Designing a nanobody against a Phycicoccus DNA ligase

The target is an ATP-dependent DNA ligase from an unclassified Phycicoccus, or possibly one domain of it. The site is a patch of strands and loops that mixes hydrophobic, polar and charged side chains.

Target: MSVEQGSGRPVFVLHEHDKPQHHFDLRLEEDGVLRSWAVPRGLPTSPAKDRLAVPVDDHALDHATYEDETKSIADAGWWELEDRNDRRTVFVLHGRRGARRYALVSTEQGALLHLLKDQPHT

Starting nanobody: QVQLVESGGGLVQAGGSLRLSCAASGSISDDSAMGWYRQAPGKQRELVAAIFSGIPPKYADSVKGRFTISRDNAKNTVYLQMNSLKPGDTAVYYCNLRYFDSISSPEYWGQGTQVTVSS

A model of the two together, with the target as the first chain:
């Protein structure tokens, strides 16, 4: 495989797992790996209700297309960083059904995954 | 409202074991974390362990391999099994519950249970 050097849109994948319990994993390509969070209830669908996201180990980039009998791809595409500080990361997921803007807000136990009210136009 | 009641603290010699319990009133949602913090005199409260639904628990580096967090959903109770205790584990241990459905959701704390490890 030719190494892609510093170009292209970074990928994201939302994996859905059936076992041992139903949950999701959000994975964002950054710095040559897939930064990953377990998201037991998946991505938030309303700005009024956040979801738990727990950081887990990084994965190799080829995991972005991985599926098996108990793991499937629920959404995929590319993502972009909009803002980041010590506690909060704001980003946009460009998935199968369009673009959605989120924030991860860190706490010591895990993060709140928040769907922002202001969404990308067009 | 949720109430958290800790028990199981005490005095133990270094190398010994204790098991802390935290009973919670009411139902606990899948979008929450329960866990244990500790605070030694003159130090800030620090996370010791957190337990989630459907994913592996989280531990502070200082307790990995020695402490195990677990839960009994039928009793709404979380446990902290503390093995190979060291004098540096001496602290008040607090049970904690955090909901992740909103940044403004309340975080709940127990009143704490003292653990003292003699050298």
């Amino acid at each position: 495989m030719s190494v892609e050097q510093g170009s292209g849109r970074p990928v994201f994948v939302l994996h859905e797992h059936d076992k041992p319990q139903h949950h999701f994993d959000l994975r964002l390509e950054e710095d040559g790996v897939l930064r990953s969070w377990a998201v037991p209830r998946g991505l938030p669908t309303s700005p009024a209700k956040d979801r738990l996201a727990v950081p887990v180990d990084d994965h190799a980039l080829d995991h972005a297309t991985y599926e098996d009998e108990t793991k499937s791809i629920a959404d995929a595409g590319w993502w972009e960083l909009e803002d980041r500080n010590d506690r909060r990361t704001v980003f946009v997921l460009h998935g199968r059904r369009g673009a959605r803007r989120y924030a991860l807000v860190s706490t010591e136990q895990g993060a709140l995954l928040h769907l922002l009210k202001d969404q990308p136009h067009t | 409202q949720v109430q958290l009641v800790e028990s199981g603290g005490g005095l133990v010699q270094a190398g010994g074991s204790l098991r802390l319990s935290c009973a919670a009133s009411g139902s606990i949602s899948d979008d929450s974390a329960m866990g244990w913090y500790r605070q030694a005199p003159g130090k800030q409260r620090e996370l010791v362990a957190a337990i989630f639904s459907g994913i592996p628990p989280k531990y502070a580096d200082s307790v990995k391999g020695r402490f195990t967090i677990s839960r009994d959903n039928a009793k709404n109770t979380v446990y902290l099994q503390m093995n190979s205790l060291k004098p540096g584990d001496t602290a008040v241990y607090y049970c904690n519950l955090r909901y992740f459905d909103s940044i403004s959701s309340p975080e709940y704390w127990g009143q704490g249970t003292q653990v003292t490890v003699s050298s």

On the target, strand residues Leu52, Val54 and Leu112 offer nonpolar surface, while loops present Gln21, Arg41, Asp50 and Gln109. Numbering is sequential along each chain, with no antibody scheme applied. All structures and effects on binding here are computed predictions, and none is measured.

1. With Ala50→Val, Arg98→Leu and Asp101→Ala in the binder, predicted binding is much weaker than for the starting design. The nanobody adopts a different pose. Positions 50 and 98 leave target Gln109, and Leu98 and Ala101 meet target Arg87 and Arg88 instead. No single edit can be blamed yet, and the start remains the running best.

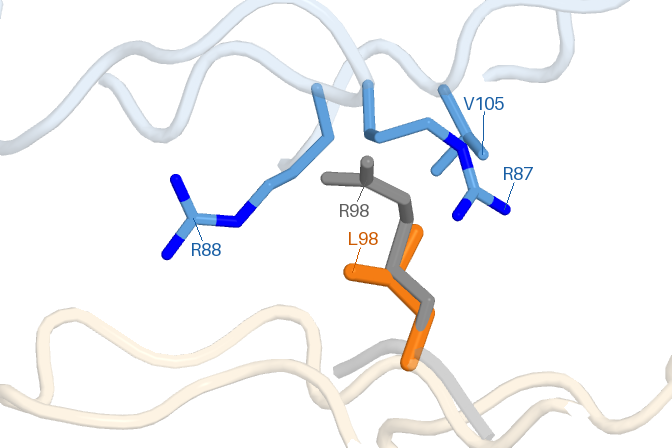
Arg98→Leu near target Arg87, Arg88 and Val105, with the old binder overlaid on the new pose, the old side chain gray, the new one orange and target residues blue. Here and below, any dashes link polar atoms that lie close in one sampled model; the text counts only contacts that most of the models share.

2. Asp30→Asn, Phe52→Val and Ser102→Ala together are predicted to be strongly deleterious. The model cannot place this mutant reliably. Asn cannot keep Asp30's salt bridge to target Arg41, and Val is probably too short to cover target Val54 and Gln109 as Phe52 does. Either could matter.

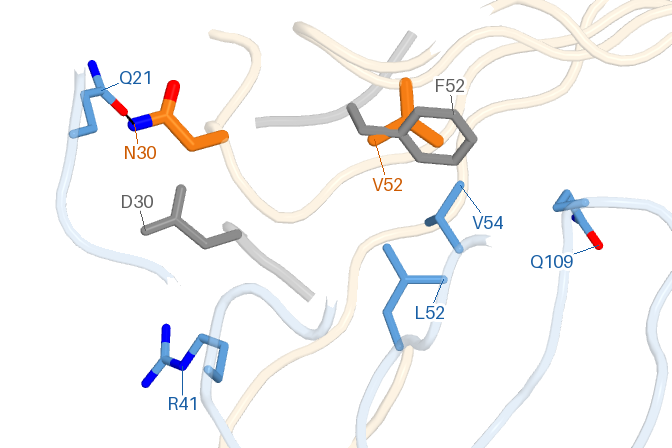
Phe52→Val and Asp30→Asn, with target Arg41, Val54 and Gln109.

3. For Phe52→Tyr in CDR2, predicted affinity is higher. The ring still rests against target Val54 and now also hydrogen bonds to the backbone of Gln109. Tyr likely suits this spot because it adds a polar tip while keeping the aromatic surface. Binder Asp31 also gains a hydrogen bond to the target's Leu52 backbone, and Tyr37 and Phe100 close in on Gln109. This mutant becomes the running best.

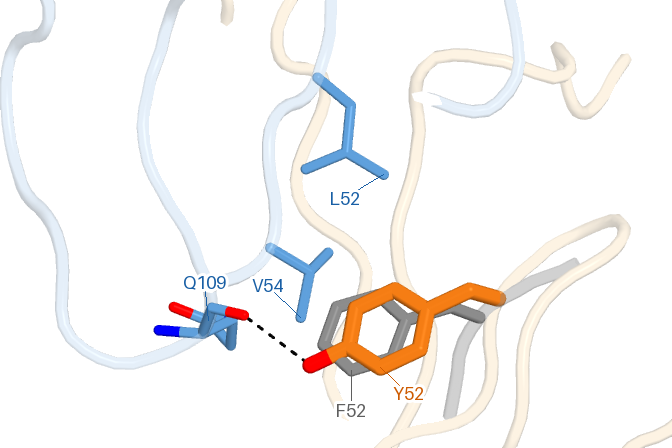
Phe52→Tyr, with target Leu52, Val54 and Gln109.

4. Ser102→Gly in CDR3 is predicted to be neutral. Ser only grazes target Asp50 and Leu112, so little is given up directly. Binder Gly54 and Asp101 lose backbone hydrogen bonds, perhaps offset as Ser105 reaches target Leu112 and Glu107 bonds to Gln109. The edit is not kept.

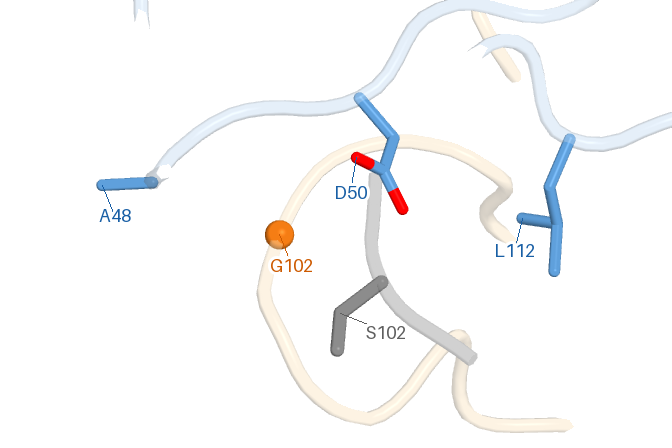
Ser102→Gly, with target Ala48, Asp50 and Leu112.

5. Arg98→Leu alone makes predicted binding far weaker. In the running best, this CDR3 arginine lies against target Thr107 and Gln109; with Leu, no dependable pose emerges. A long side chain with a polar end seems to suit these neighbours better than a branched hydrocarbon. This edit may also account for much of mutant 1's result.

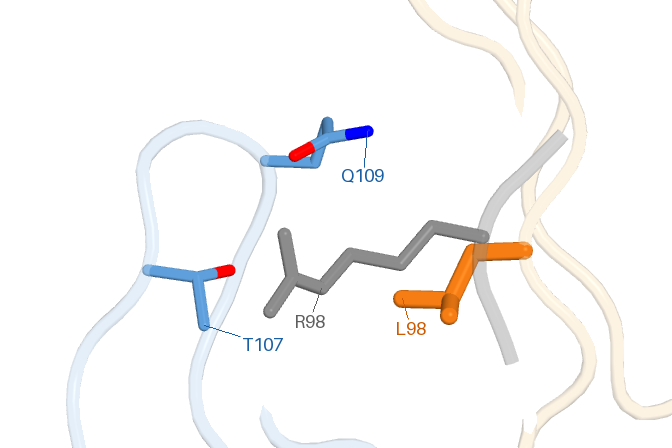
Arg98→Leu overlaid on the earlier design's pose, with target Thr107 and Gln109.

6. With Phe100→Tyr, predicted affinity is about the same. The CDR3 ring stays on target Leu52, Gly110, Ala111 and Leu112, and trades contact with Gln109 for a hydrogen bond to Thr107. Binder Lys58, Arg98 and Asp101 lose contacts, which may cancel that gain. Phe100 stays.

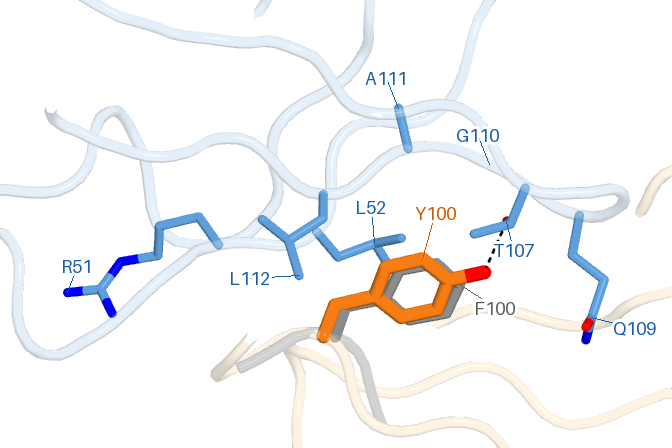
Phe100→Tyr, with target Leu52, Thr107, Gln109 and Leu112.

7. Gly54→Ala in CDR2 leaves predicted binding essentially unchanged. Gly makes a backbone hydrogen bond to target Gln21, whereas Ala merely brushes Gln21, His22, His23 and Pro40. Apparently a methyl group fits and that bond is dispensable. Gly54 is retained.

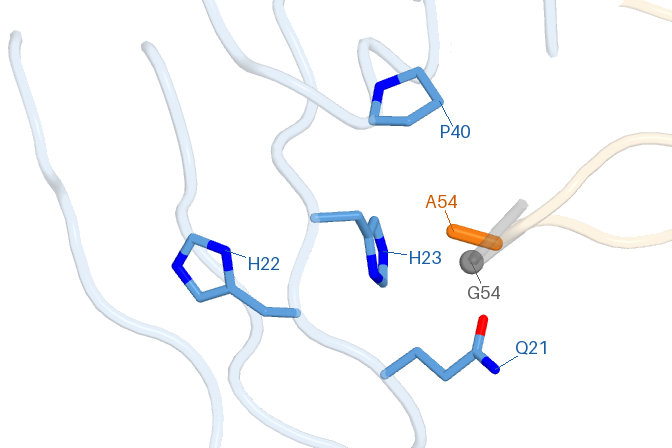
Gly54→Ala, with target Gln21, His22, His23 and Pro40.

8. For Asp30→Met, Asp31→Tyr and Ser53→Trp, the predicted effect is strongly negative, and the pose becomes uncertain. The CDR1 aspartates form salt bridges with target Arg41 and Arg51, which neither replacement can do. Trp may also crowd target Gln21 and Pro40, where Ser53 makes only light contact.

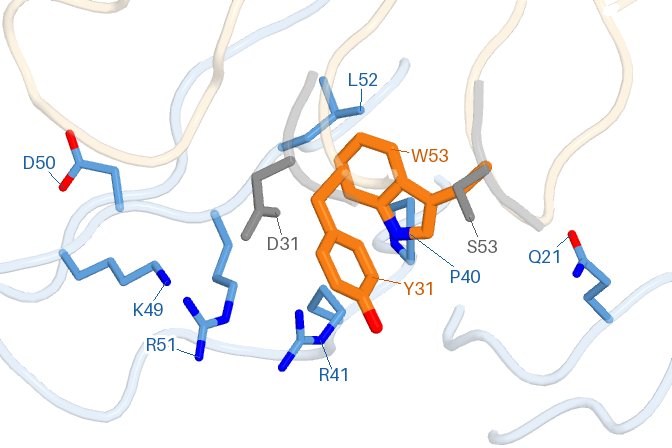
Asp31→Tyr and Ser53→Trp overlaid on the earlier design's pose, with target Gln21, Pro40, Arg41 and Arg51.

9. Combining Asp30→Pro, Ala33→Pro and Phe100→Leu gives much lower predicted affinity. Pro30 loses target Arg41, and binder Asp31 pairs with that arginine while letting go of Arg51 and the Leu52 backbone. Pro33 reaches target Leu52, but Leu100 keeps only Leu52 from the broad patch that Phe covers. Lost ring surface and a constrained CDR1 are both plausible causes.

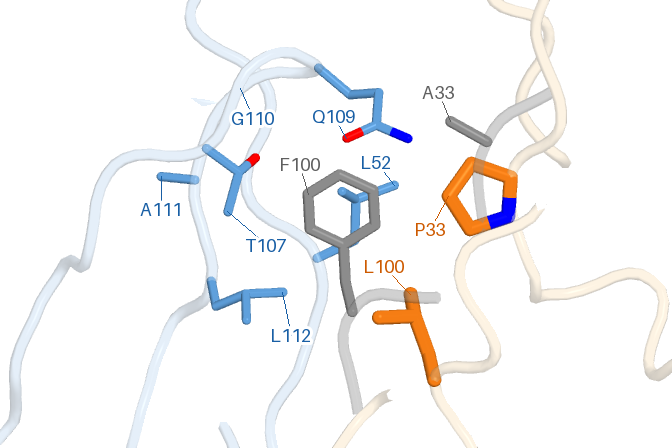
Phe100→Leu and Ala33→Pro, with target Leu52, Gln109 and Leu112.

10. Asp31→Asn, Tyr99→Gln and Ser102→Thr are together predicted to be beneficial. Asn31 gives up the salt bridge to target Arg51 but still lies against both arginines, and now hydrogen bonds to the backbone of Asp50 as well as Leu52. An amide can both donate and accept, which may suit this exposed backbone. Position 99 has no lasting target contact either way, Thr102 stays peripheral, and binder Ser53 gains a hydrogen bond to target Gln21. The credit cannot be divided, and all three edits join Tyr52 in the running best.

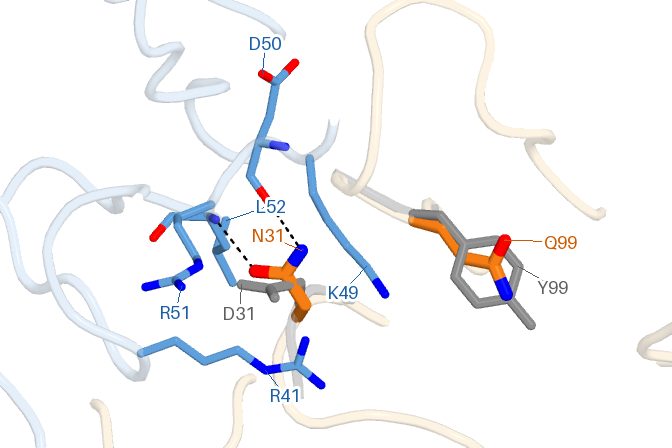
Asp31→Asn and Tyr99→Gln, with target Arg41, Asp50, Arg51 and Leu52.

11. With Tyr52→Phe, Ser53→Gly and Gly54→Leu, predicted binding is far weaker. CDR2 loses its hydrogen bonds to the target's Gln109 backbone and to Gln21. Leu54 does lean on Gln21, but nonpolar contact seems a poor substitute. The reversal at 52 probably contributes, given mutant 3.

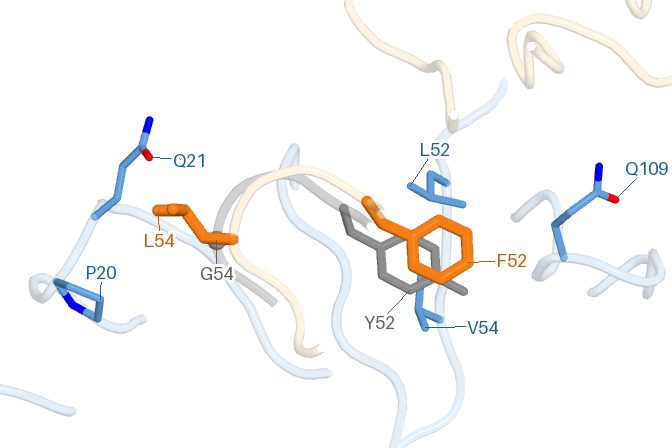
Tyr52→Phe and Gly54→Leu, with target Gln21, Val54 and Gln109.

12. The predicted effect of Tyr52→Phe, Gly54→Lys and Arg98→Gln is sharply negative. No convincing complex is modelled. The edits remove the hydroxyl that engages target Gln109, put a long charged chain beside Gln21 and shorten the residue lying along Thr107. Their shares are unknown.

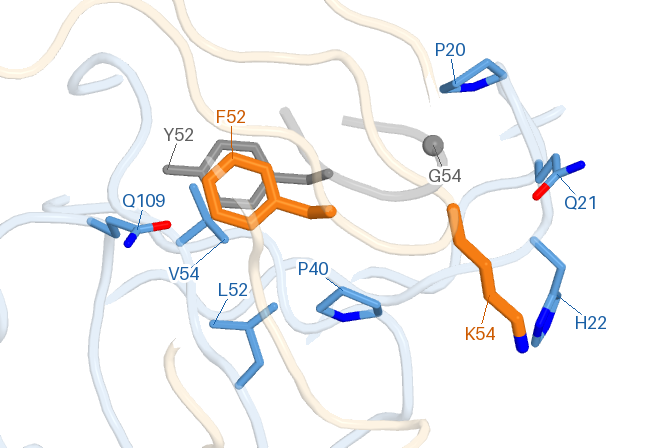
Tyr52→Phe and Gly54→Lys, with target Gln21, Val54 and Gln109.

13. For Asn31→Asp, Gly54→Asn and Phe100→Tyr, predicted affinity is lower. Asp31 forms a salt bridge with target Lys49 but loses the hydrogen bonds to the Asp50 and Leu52 backbone. Asn54 bonds to the target's His22 backbone, binder Ser53 releases Gln21, and Tyr100 again finds Thr107. Since Tyr100 is neutral alone in an earlier background, suspicion falls on 31 and 54.

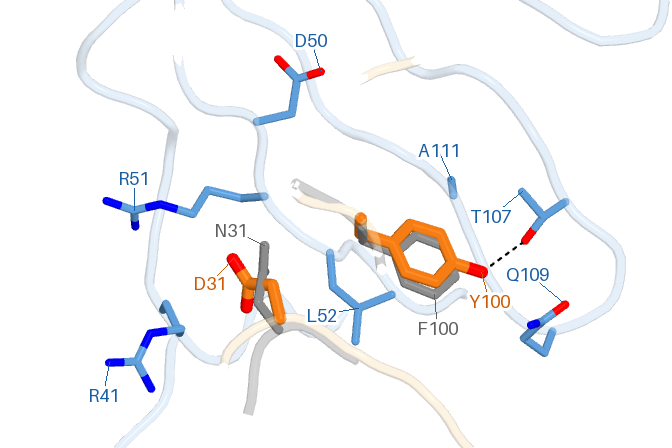
Phe100→Tyr and Asn31→Asp, with target Arg41, Asp50, Leu52 and Thr107.

14. Ser105→Ala has a neutral predicted effect. Neither side chain at this CDR3 position touches the target consistently, which probably explains the indifference. The running best is unchanged.

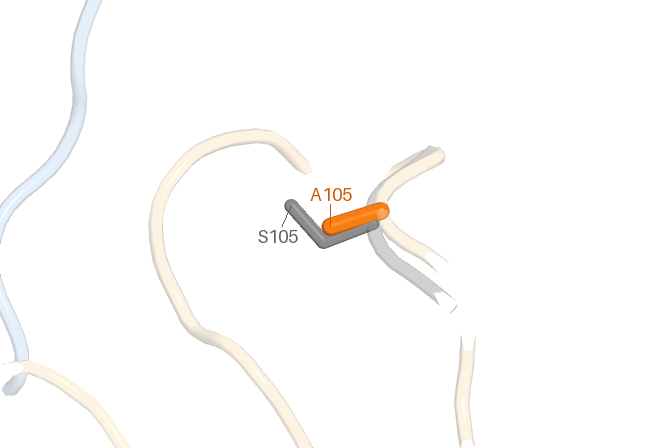
Ser105→Ala, with no target residue near enough to draw.

15. After Lys58→His in CDR2, predicted affinity holds level. Lys hydrogen bonds to the backbone of target Glu108, and the shorter His makes no stable contact. That bond appears to be worth little, though Lys58 stays.

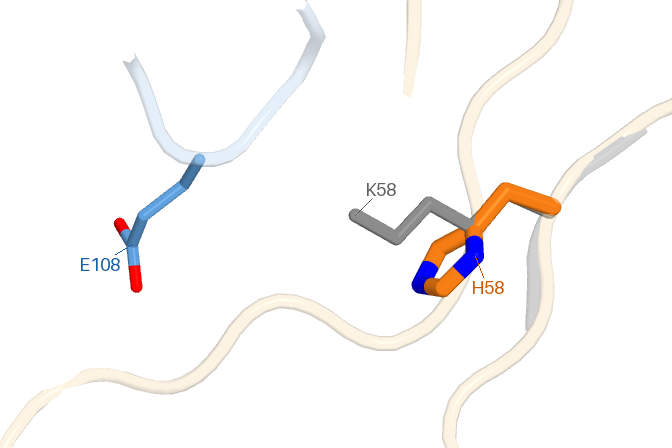
Lys58→His, with target Glu108.

16. Ala33→Tyr, Gly54→Leu and Asp101→Ser are predicted to be highly deleterious as a set, leaving no reliable pose. Large side chains replace small ones beside target Gln109 and Gln21, so crowding is plausible. Asp101 binds target Asp50 backbone to backbone, which Ser could in principle preserve.

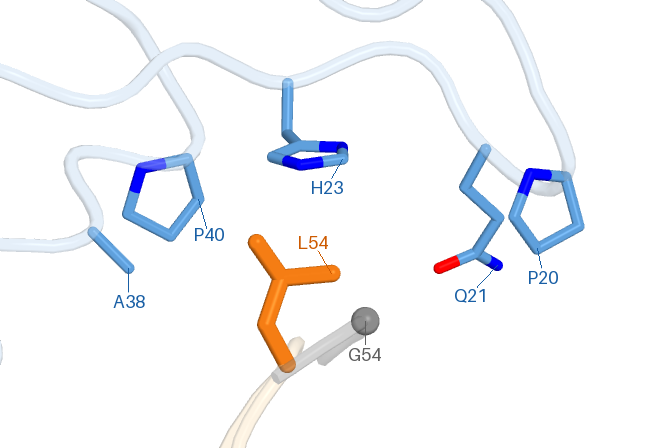
Gly54→Leu, with target Gln21, His23, Ala38 and Pro40.

17. With Gly54→Ala, Asn96→Asp and Asp101→His, predicted affinity is far lower, and the model settles on no clear placement. Ala54 is tolerated in mutant 7, which points toward the CDR3 edits. Asp96 would put a charge where Asn hydrogen bonds to target Gln109, and His101 might disturb the backbone pairing with Asp50.

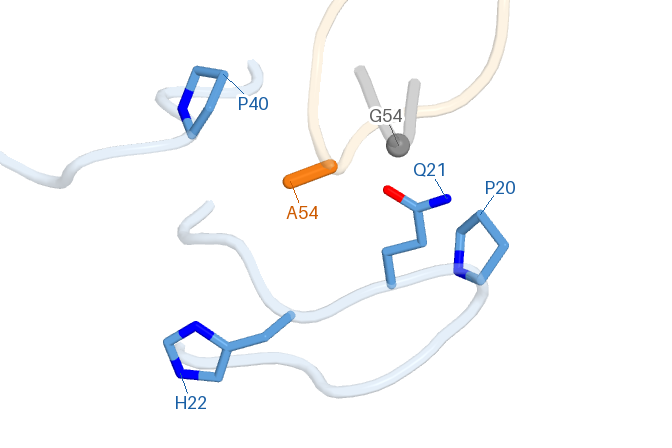
Gly54→Ala, with target Pro20, Gln21, His22 and Pro40.

18. Gly35→Ser, Ala50→Val and Arg98→Gly yield weaker predicted binding. Ser35 gains a hydrogen bond to target Gln109 and Val50 presses against it, but Gly98 loses Thr107 and scarcely reaches Gln109. Binder Ser53 also loses its bond to Gln21. The new contacts may partly compensate for the missing arginine, but the edits are not kept.

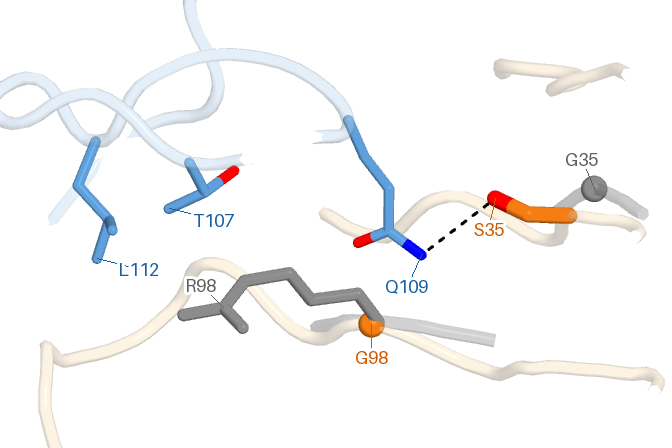
Arg98→Gly and Gly35→Ser, with target Thr107, Gln109 and Leu112.

The best design overall is mutant 10, carrying Asp31→Asn, Phe52→Tyr, Tyr99→Gln and Ser102→Thr. Its interface is modelled with confidence, and its predicted binding is much stronger than the start's.

Final nanobody: QVQLVESGGGLVQAGGSLRLSCAASGSISDNSAMGWYRQAPGKQRELVAAIYSGIPPKYADSVKGRFTISRDNAKNTVYLQMNSLKPGDTAVYYCNLRQFDTISSPEYWGQGTQVTVSS

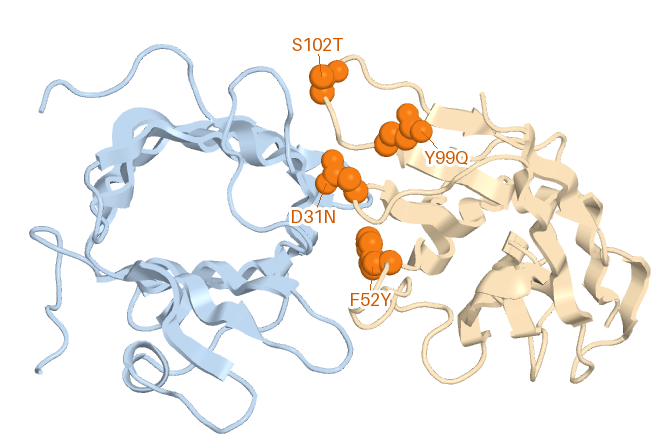
The final complex, with the target pale blue, the binder pale orange and side chains that differ from the start as orange spheres.

The predictions favor a binder that surrounds target Gln109, here with Tyr37, Tyr52, Asn96, Arg98 and Phe100. The clearest single-edit evidence supports Tyr at 52, covering target Val54 while bonding to the Gln109 backbone, and Arg at 98, lying along Thr107. Position 100 appears to want an aromatic ring, Phe or Tyr, over target Leu52 and Leu112. Binder Ile55 adds nonpolar contact with Ala38, Pro40 and Val54, though it is never varied.

With less certainty, the predictions favor an acid at binder position 30 facing target Arg41, Asn at 31 for the Asp50 and Leu52 backbone, Asp101 paired with the Asp50 backbone, and small residues at 53 and 54 beside Gln21. Positions 58, 102 and 105 tolerate the substitutions tried singly. Avoid Leu at 98, and be wary of other replacements there, bulk at 33, 53 or 54, proline in CDR1 and a charge at 96, remembering that these latter warnings rest on combined edits.